User: The target is a DUF86 domain-containing protein.

Target sequence: MRSEQERLDDILQAIIRIKQYTAKHIFERDKLTQDGILYQLLIIGEAVRSLPSDFREKYAYIPWTSIIGMRNILIHEYFAINIEIVWGVVAQKLPELSDNIKKILKQIS

Starting minibinder: MSEARRVFLEARRELTRAARRRSRGKPGGKRIDVYLRLMYFEMDLGNVYERVRDPRRAARLIRRLAERARREIESL

Folding the sequences together gives this model.
């Protein structure tokens, strides 16, 4: 429970940092900003991987497996990543993930 | 386990299998593209599952969305 809360908090903080990095459109072509976003996606994947499998099964509506899959590919294929798709995930899906994680945190606190 | 939950979990498994097939033997850029698309669709499925209160309607919507998502993944 306490360790699970810490991993969920890690996910939320990483999402916050990604949102800060994407606050201005000029960063979209900036390599440093792109690397920061990709690093935070790796952090999210690690936090998910560290959650117990029974915890992930309890909250099955979260796409835990594909988040872990993303992290595994980012580690091995960092320089081959299609940044346009990453920006789609950031813009469209991370806010939804954040809301769902916050909901879980309220349930377990 | 409700019918909606069973349909949802099976849909996610089928999409994951499709993504594995589509990404097998591909360079990393293609593989990450496939898995990001998978994550995108899985979140849409999760939203239907969580927010649609009628289990029969949720199951129908999940099946339709999953079929479309599978076709899109297989065509990448």
């Amino acid at each position: 429970m306490r360790s699970e809360q810490e991993r969920l908090d890690d996910i939320l903080q990483a999402i916050i940092r990604i949102k800060q990095y994407t606050a201005k459109h000029i960063f979209e072509r900036d390599k440093l900003t792109q690397d920061g976003i990709l690093y935070q996606l790796l952090i999210i994947g690690e936090a998910v991987r560290s959650l117990p499998s029974d915890f992930r099964e309890k909250y099955a509506y979260i796409p835990w497996t594909s988040i872990i899959g993303m992290r595994n590919i980012l580690i091995h294929e960092y320089f081959a990543i299609n940044i346009e798709i990453v920006w789609g995930v950031v813009a469209q899906k991370l806010p939804e993930l954040s809301d769902n994680i916050k909901k879980i945190l309220k349930q377990i606190s | 386990m409700s019918e909606a939950r069973r349909v949802f979990l099976e849909a996610r498994r089928e999409l994951t299998r499709a993504a594995r097939r589509r990404s097998r033997g591909k360079p990393g850029g293609k593989r990450i593209d496939v898995y990001l698309r998978l994550m995108y669709f899985e979140m849409d499925l999760g939203n239907v599952y969580e927010r649609v209160r009628d289990p029969r309607r949720a199951a129908r919507l999940i099946r339709r969305l999953a079929e479309r998502a599978r076709r899109e993944i297989e065509s990448l």

Advisor: Every structure and binding outcome here comes from computation rather than experiment.

User: The first round is E50→N, on the binder's second helix. What does it do?

Advisor: The starting design has no reliable pose, so E50 has no contacts to assign. Predicted binding is essentially unchanged, and the start remains the baseline. N50 rests against the target's Y61, which evidently adds little alone.

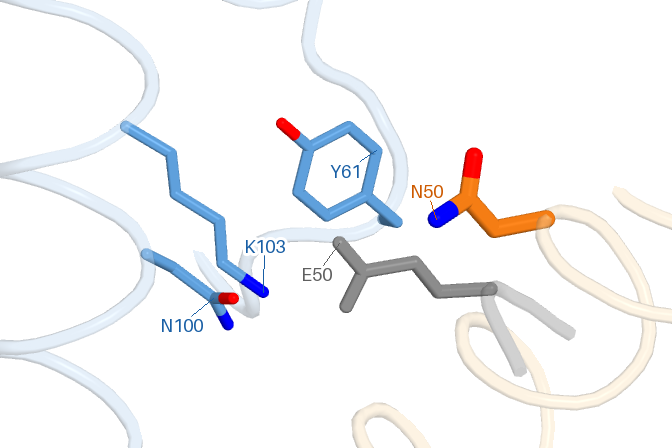
E50→N near target Y61, N100 and K103, with the old side chain gray, the new one orange and target residues blue. In every panel, a dashed line is a polar contact in that particular model; the discussion ignores those that don't recur across predictions.

User: What about D33→E with Y40→F, on the same helix?

Advisor: Neither old residue has defined contacts. Predicted affinity stays about level, so the baseline stands. Lengthening an acid and removing a hydroxyl leave the pose unresolved.

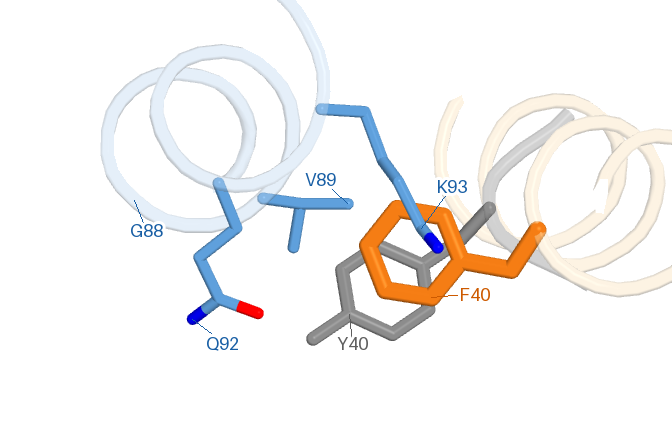
Y40→F with target G88, V89, Q92 and K93.

User: And F8→L on the first helix, with M39→Q on the second?

Advisor: Again there are no established contacts to lose. Predicted binding is reduced, and both are dropped. Giving up hydrophobic surface may hurt, but without a credible pose the cause is unclear.

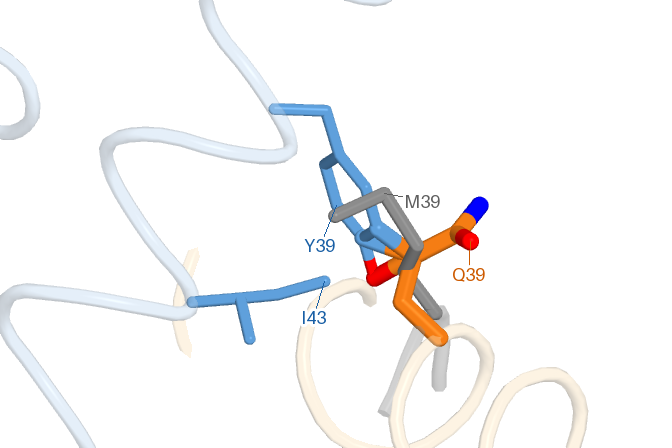
M39→Q with target Y39 and I43, the old binder laid onto the new pose.

User: How does the combination of Y35→W, M39→W and E50→N fare?

Advisor: Starting from that same unsettled pose, predicted affinity increases, and this becomes the baseline. W35 lies against target T65, S66, G69 and I73. W39 contacts target P63, S66, I67, M70, V89, K93 and L94, while N50 meets Y61. Large rings probably anchor the helix on this mostly hydrophobic surface. E50→N did little alone, which points toward the tryptophans without separating their contributions.

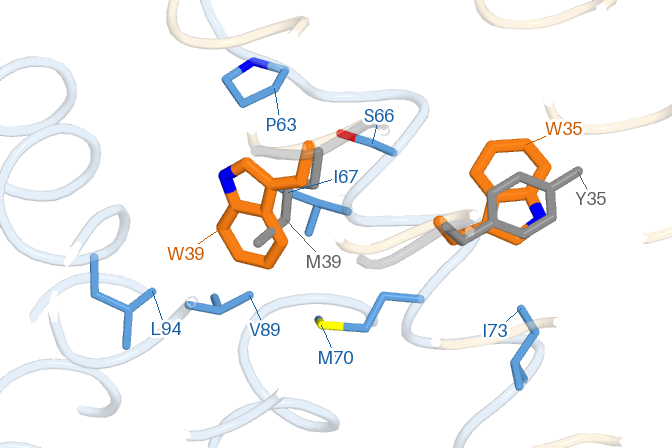
M39→W and Y35→W among target P63, S66, I67, M70, I73, V89 and L94.

User: Next come F8→A, W35→G and Y40→W. Binder F8 touches target A60 and Y61, W35 covers the patch around G69, and Y40 leans on K93. What happens?

Advisor: The predicted effect is strongly negative, and all three are discarded. No dependable pose remains. Stripping away two aromatic side chains plausibly removes needed packing, though the bulkier W40 could also contribute.

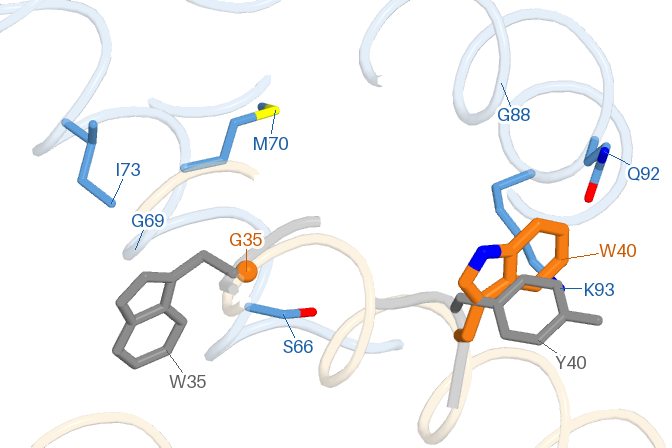
Y40→W and W35→G laid onto the earlier pose, near target S66, G69, M70, I73, Q92 and K93.

User: Binder E42 touches target P63 and hydrogen-bonds to S66, including its backbone. What does E42→G do?

Advisor: Predicted binding is improved, making this the baseline. G42 only grazes target Y61 and P63. Binder W39 gains contact with target L97, while W35 loses S66. The glutamate's hydrogen bonds may not have repaid the cost of confining a charge, and removing it may let the helix settle better.

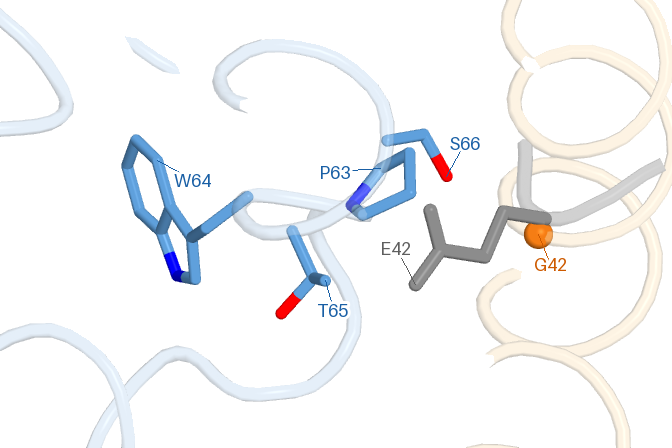
E42→G beside target P63, W64, T65 and S66.

User: What about G28→K with R37→I? Binder G28 just brushes target E77, and R37 has no consistent target contact.

Advisor: Predicted affinity increases, and both are carried forward. K28 lies against target E77, which also accepts a hydrogen bond from the backbone of binder G29. I37 makes no lasting contact, and binder R12 loses its hydrogen bond to the backbone of target A60. A lysine near an acid seems favorable, but the two substitutions are not tested separately.

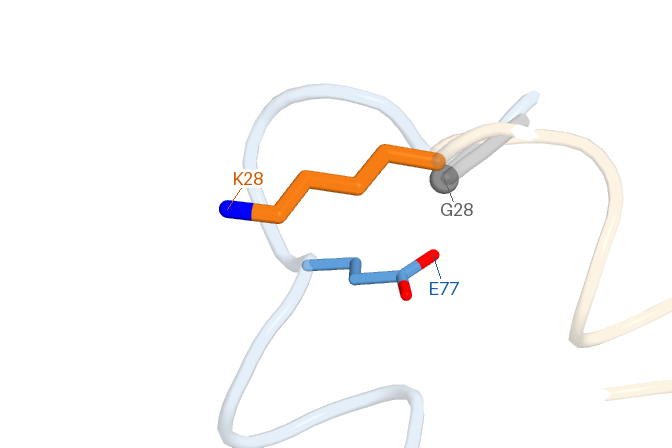
G28→K beside target E77.

User: Binder L36 sits against target M70, I85, V86 and V89, and N47 hydrogen-bonds to target E96. How do L36→N and N47→K fare?

Advisor: Predicted binding is greatly reduced, so the baseline holds. The pose becomes uncertain. A polar amide is probably a poor fit among those hydrophobic side chains, although the change at 47 may share the blame.

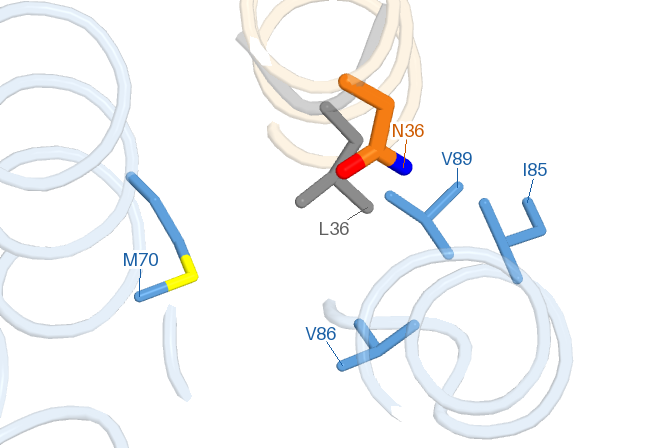
L36→N laid onto the earlier pose, with target M70, I85, V86 and V89.

User: Binder R31 touches target I73 and forms a salt bridge with E77. What follows from R31→Q?

Advisor: Predicted affinity decreases sharply, and R31 stays. The variant has no trustworthy pose. Neutral glutamine cannot form the salt bridge, which this particular baseline appears to depend on.

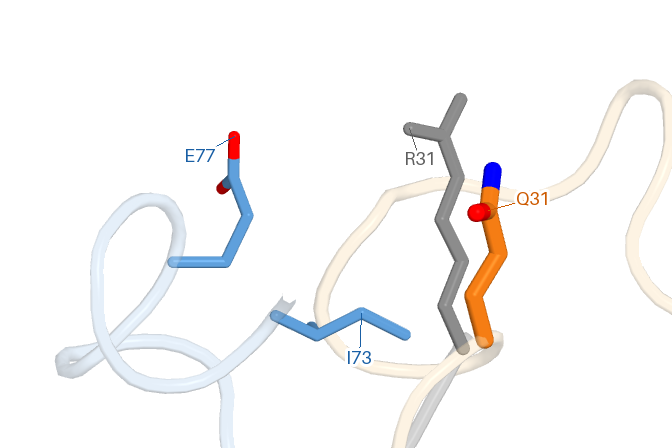
R31→Q with target I73 and E77.

User: And L36→W with R51→W? Binder L36 occupies its hydrophobic pocket, while R51 has no regular target partner.

Advisor: The predicted effect is heavily negative, and neither is kept. Again no clear pose emerges. Tryptophan may be too large for the pocket around target M70 and V89, though an effect of W51 cannot be excluded.

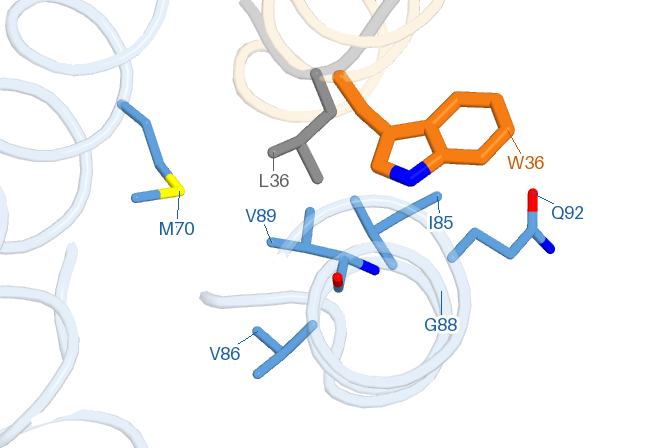
L36→W near target M70, I85, V86 and V89.

User: Now R31→Q is paired with I32→L. Binder R31 contacts target I73 and E77, and I32 touches M70, I73, L74 and I81. What is the result?

Advisor: Predicted binding is greatly improved, and the pair enters the baseline. Q31 keeps target I73 without the salt bridge, and L32 contacts M70, L74 and F79. Binder K28 moves from target E77 to I73 and H76, G29 loses its bond to E77, and R12 regains the A60 backbone.

Since R31→Q alone did the opposite, L32 makes the difference between those variants. Leucine branches farther from the backbone than isoleucine and may seat this end of the helix well enough to make the salt bridge dispensable. Whether Q31 itself helps is unknown.

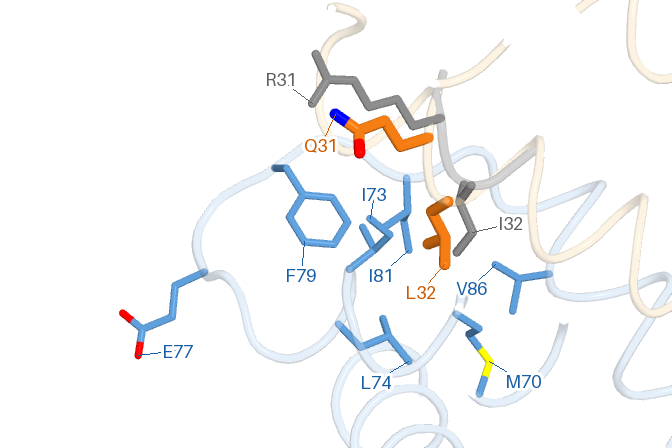
I32→L and R31→Q with target M70, I73, L74, E77, F79 and I81.

User: Binder D33 rests on target I85, and L38 on S66. What do D33→E and L38→F do?

Advisor: Predicted affinity decreases, so both are set aside. Each new residue keeps the same partner. Binder L32 picks up target I73 and I81, while Y40 loses V89. The larger side chains may nudge the helix, but the contacts offer no clear explanation.

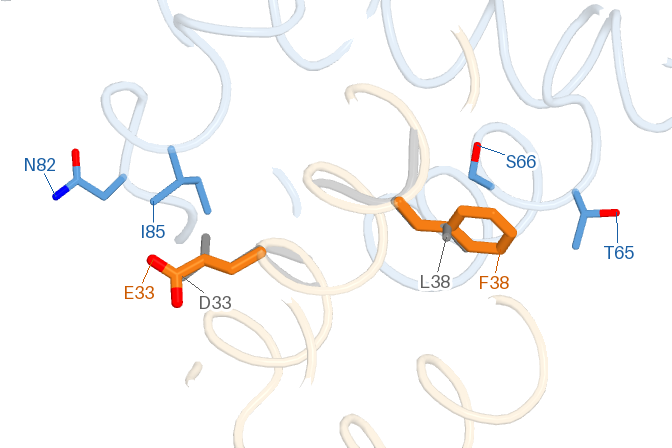
D33→E and L38→F near target T65, S66, N82 and I85.

User: What if L38→F comes with R20→H instead? Binder L38 touches target S66, and R20, on the first helix, only skims T65.

Advisor: Predicted binding is about the same, and the baseline is retained. F38 still meets target S66, H20 has no stable contact, and binder R12 trades its bond to A60 for a salt bridge with target E57. Phenylalanine looks tolerable here, which casts suspicion on D33→E in the previous round without isolating it.

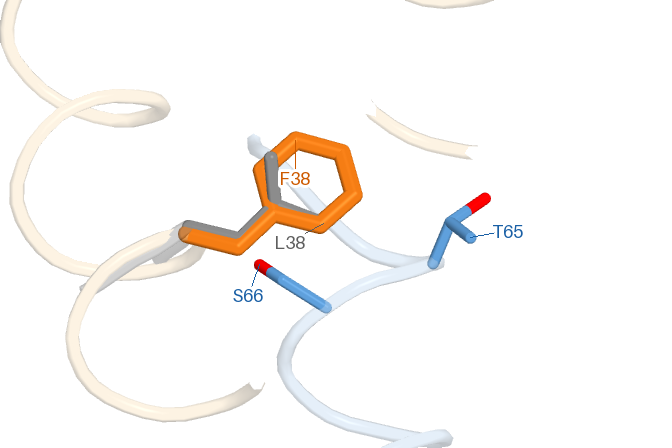
L38→F beside target T65 and S66.

User: How about G29→D and M43→Y? Binder G29 lightly touches target F79 and A80, and M43 fits among P63, K93, E96 and L97.

Advisor: Predicted affinity decreases steeply, and neither is adopted. The model no longer settles on a pose. A rigid ring may not fit where flexible methionine does, or aspartate may crowd the target's loop with an unwelcome charge.

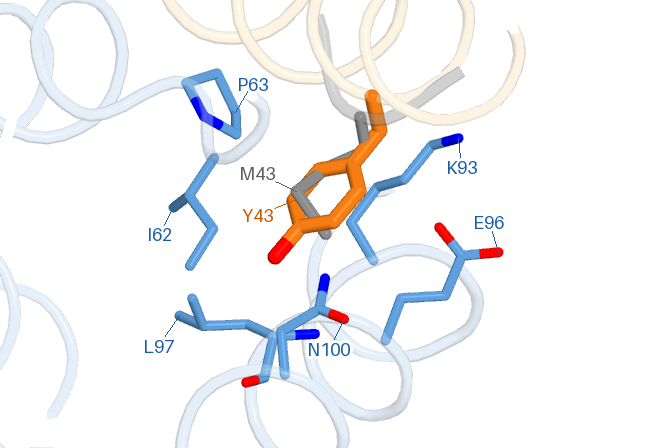
M43→Y with target P63, K93, E96 and L97.

User: Binder W35 now covers target S66, G69, M70 and I73, while R51 is marginally in contact with N100. What about W35→R with R51→K?

Advisor: Predicted binding is much reduced, leaving the baseline in place. R35 still reaches target G69, M70 and I73 but not S66. K51 has no persistent contact, and binder K28 loses target H76. The change at 51 is conservative and peripheral, so the likelier cause is replacing a broad ring with a charged chain on a largely nonpolar patch.

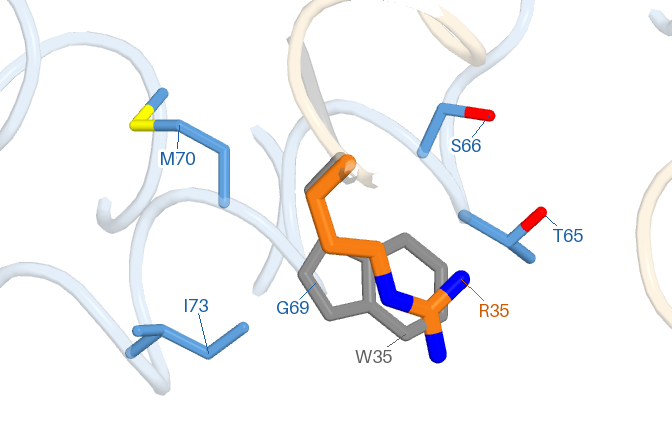
W35→R against target T65, S66, G69, M70 and I73.

User: What do R12→N, L32→M and L38→I do together? Binder R12 bonds to the backbone of target A60, L32 touches M70, L74 and F79, and L38 touches S66.

Advisor: The predicted effect is negative, and the baseline is kept. N12 loses the hydrogen bond, M32 retains leucine's partners and adds target I73, and I38 stays on S66. The lost bond, methionine's flexibility or isoleucine's weaker preference for helices could each contribute.

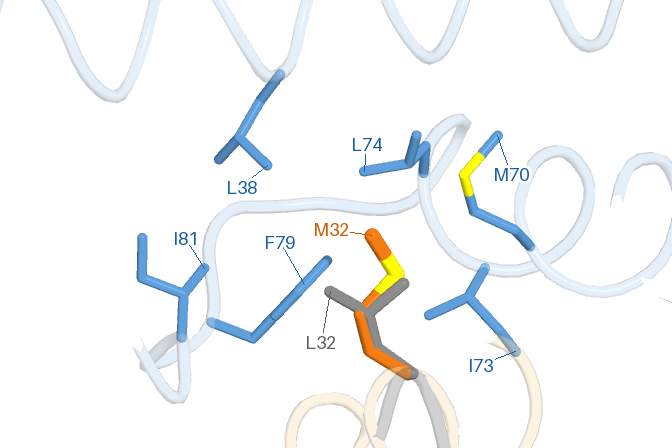
L32→M among target M70, I73, L74, F79 and I81.

User: And L36→F alone, where the binder's leucine meets target M70, I85, V86 and V89?

Advisor: Predicted affinity decreases markedly, so L36 stays. F36 reaches target L41 and keeps M70, V86 and V89, but loses I85. The pose shifts, and binder W35 comes off target I73. The ring seems to displace the helix. Together with the asparagine and tryptophan variants, this suggests a pocket that needs both leucine's size and its hydrophobicity.

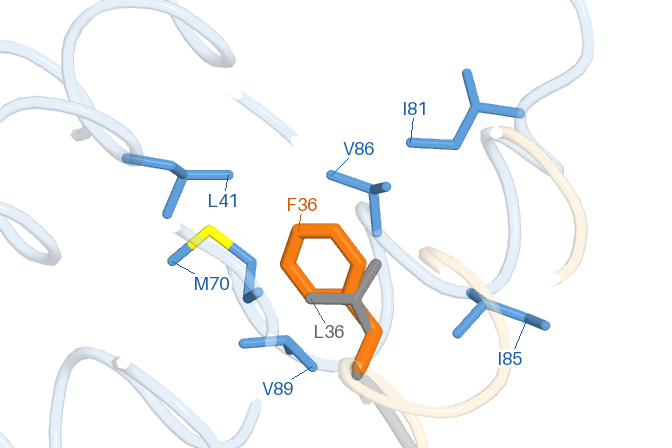
L36→F with target L41, M70, I85, V86 and V89.

User: Which design is best overall?

Advisor: The baseline formed by R31→Q and I32→L, which also carries G28→K, Y35→W, R37→I, M39→W, E42→G and E50→N. Its predicted binding is greatly improved over the start, and its modelled interface is confident.

Final sequence: MSEARRVFLEARRELTRAARRRSRGKPKGKQLDVWLILWYFGMDLGNVYNRVRDPRRAARLIRRLAERARREIESL

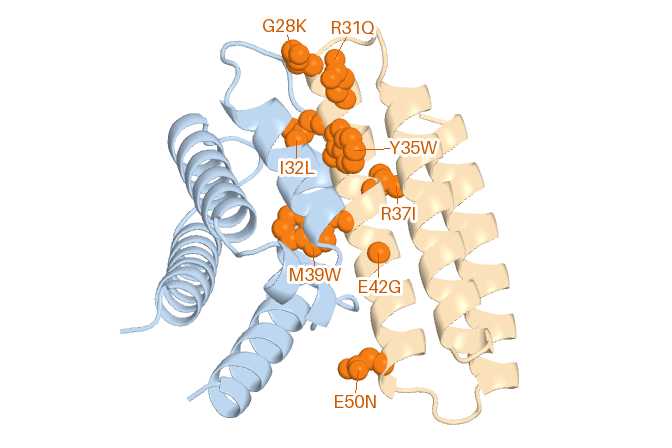
The final complex, with the target pale blue, the binder pale orange and side chains that differ from the start as orange spheres.

User: What does this target want from a binder?

Advisor: The predictions favor a helix with a closely fitted hydrophobic face. They favor leucine at binder position 32, against target M70, L74 and F79, and at 36, against M70, I85, V86 and V89. Tryptophan suits 35, across the target's G69 patch, and 39, against L41, I67, M70, V89 and L94. Flexible M43 extends that face to target P63 and L97, while glycine is favored over glutamate at 42.

Polar contacts line the edges in the model, though their individual value is untested. Binder Y40 hydrogen-bonds to target Q92, N47 to E96 and R12 to the A60 backbone. Binder D44 forms a salt bridge with target K93, despite lying near the like-charged E96.

The predictions argue against an aromatic ring at 36, and against removing R31 unless L32 is present. On evidence from combined substitutions, they also disfavor a polar residue at 36, glycine or arginine at 35, and the pairing of aspartate at 29 with tyrosine at 43.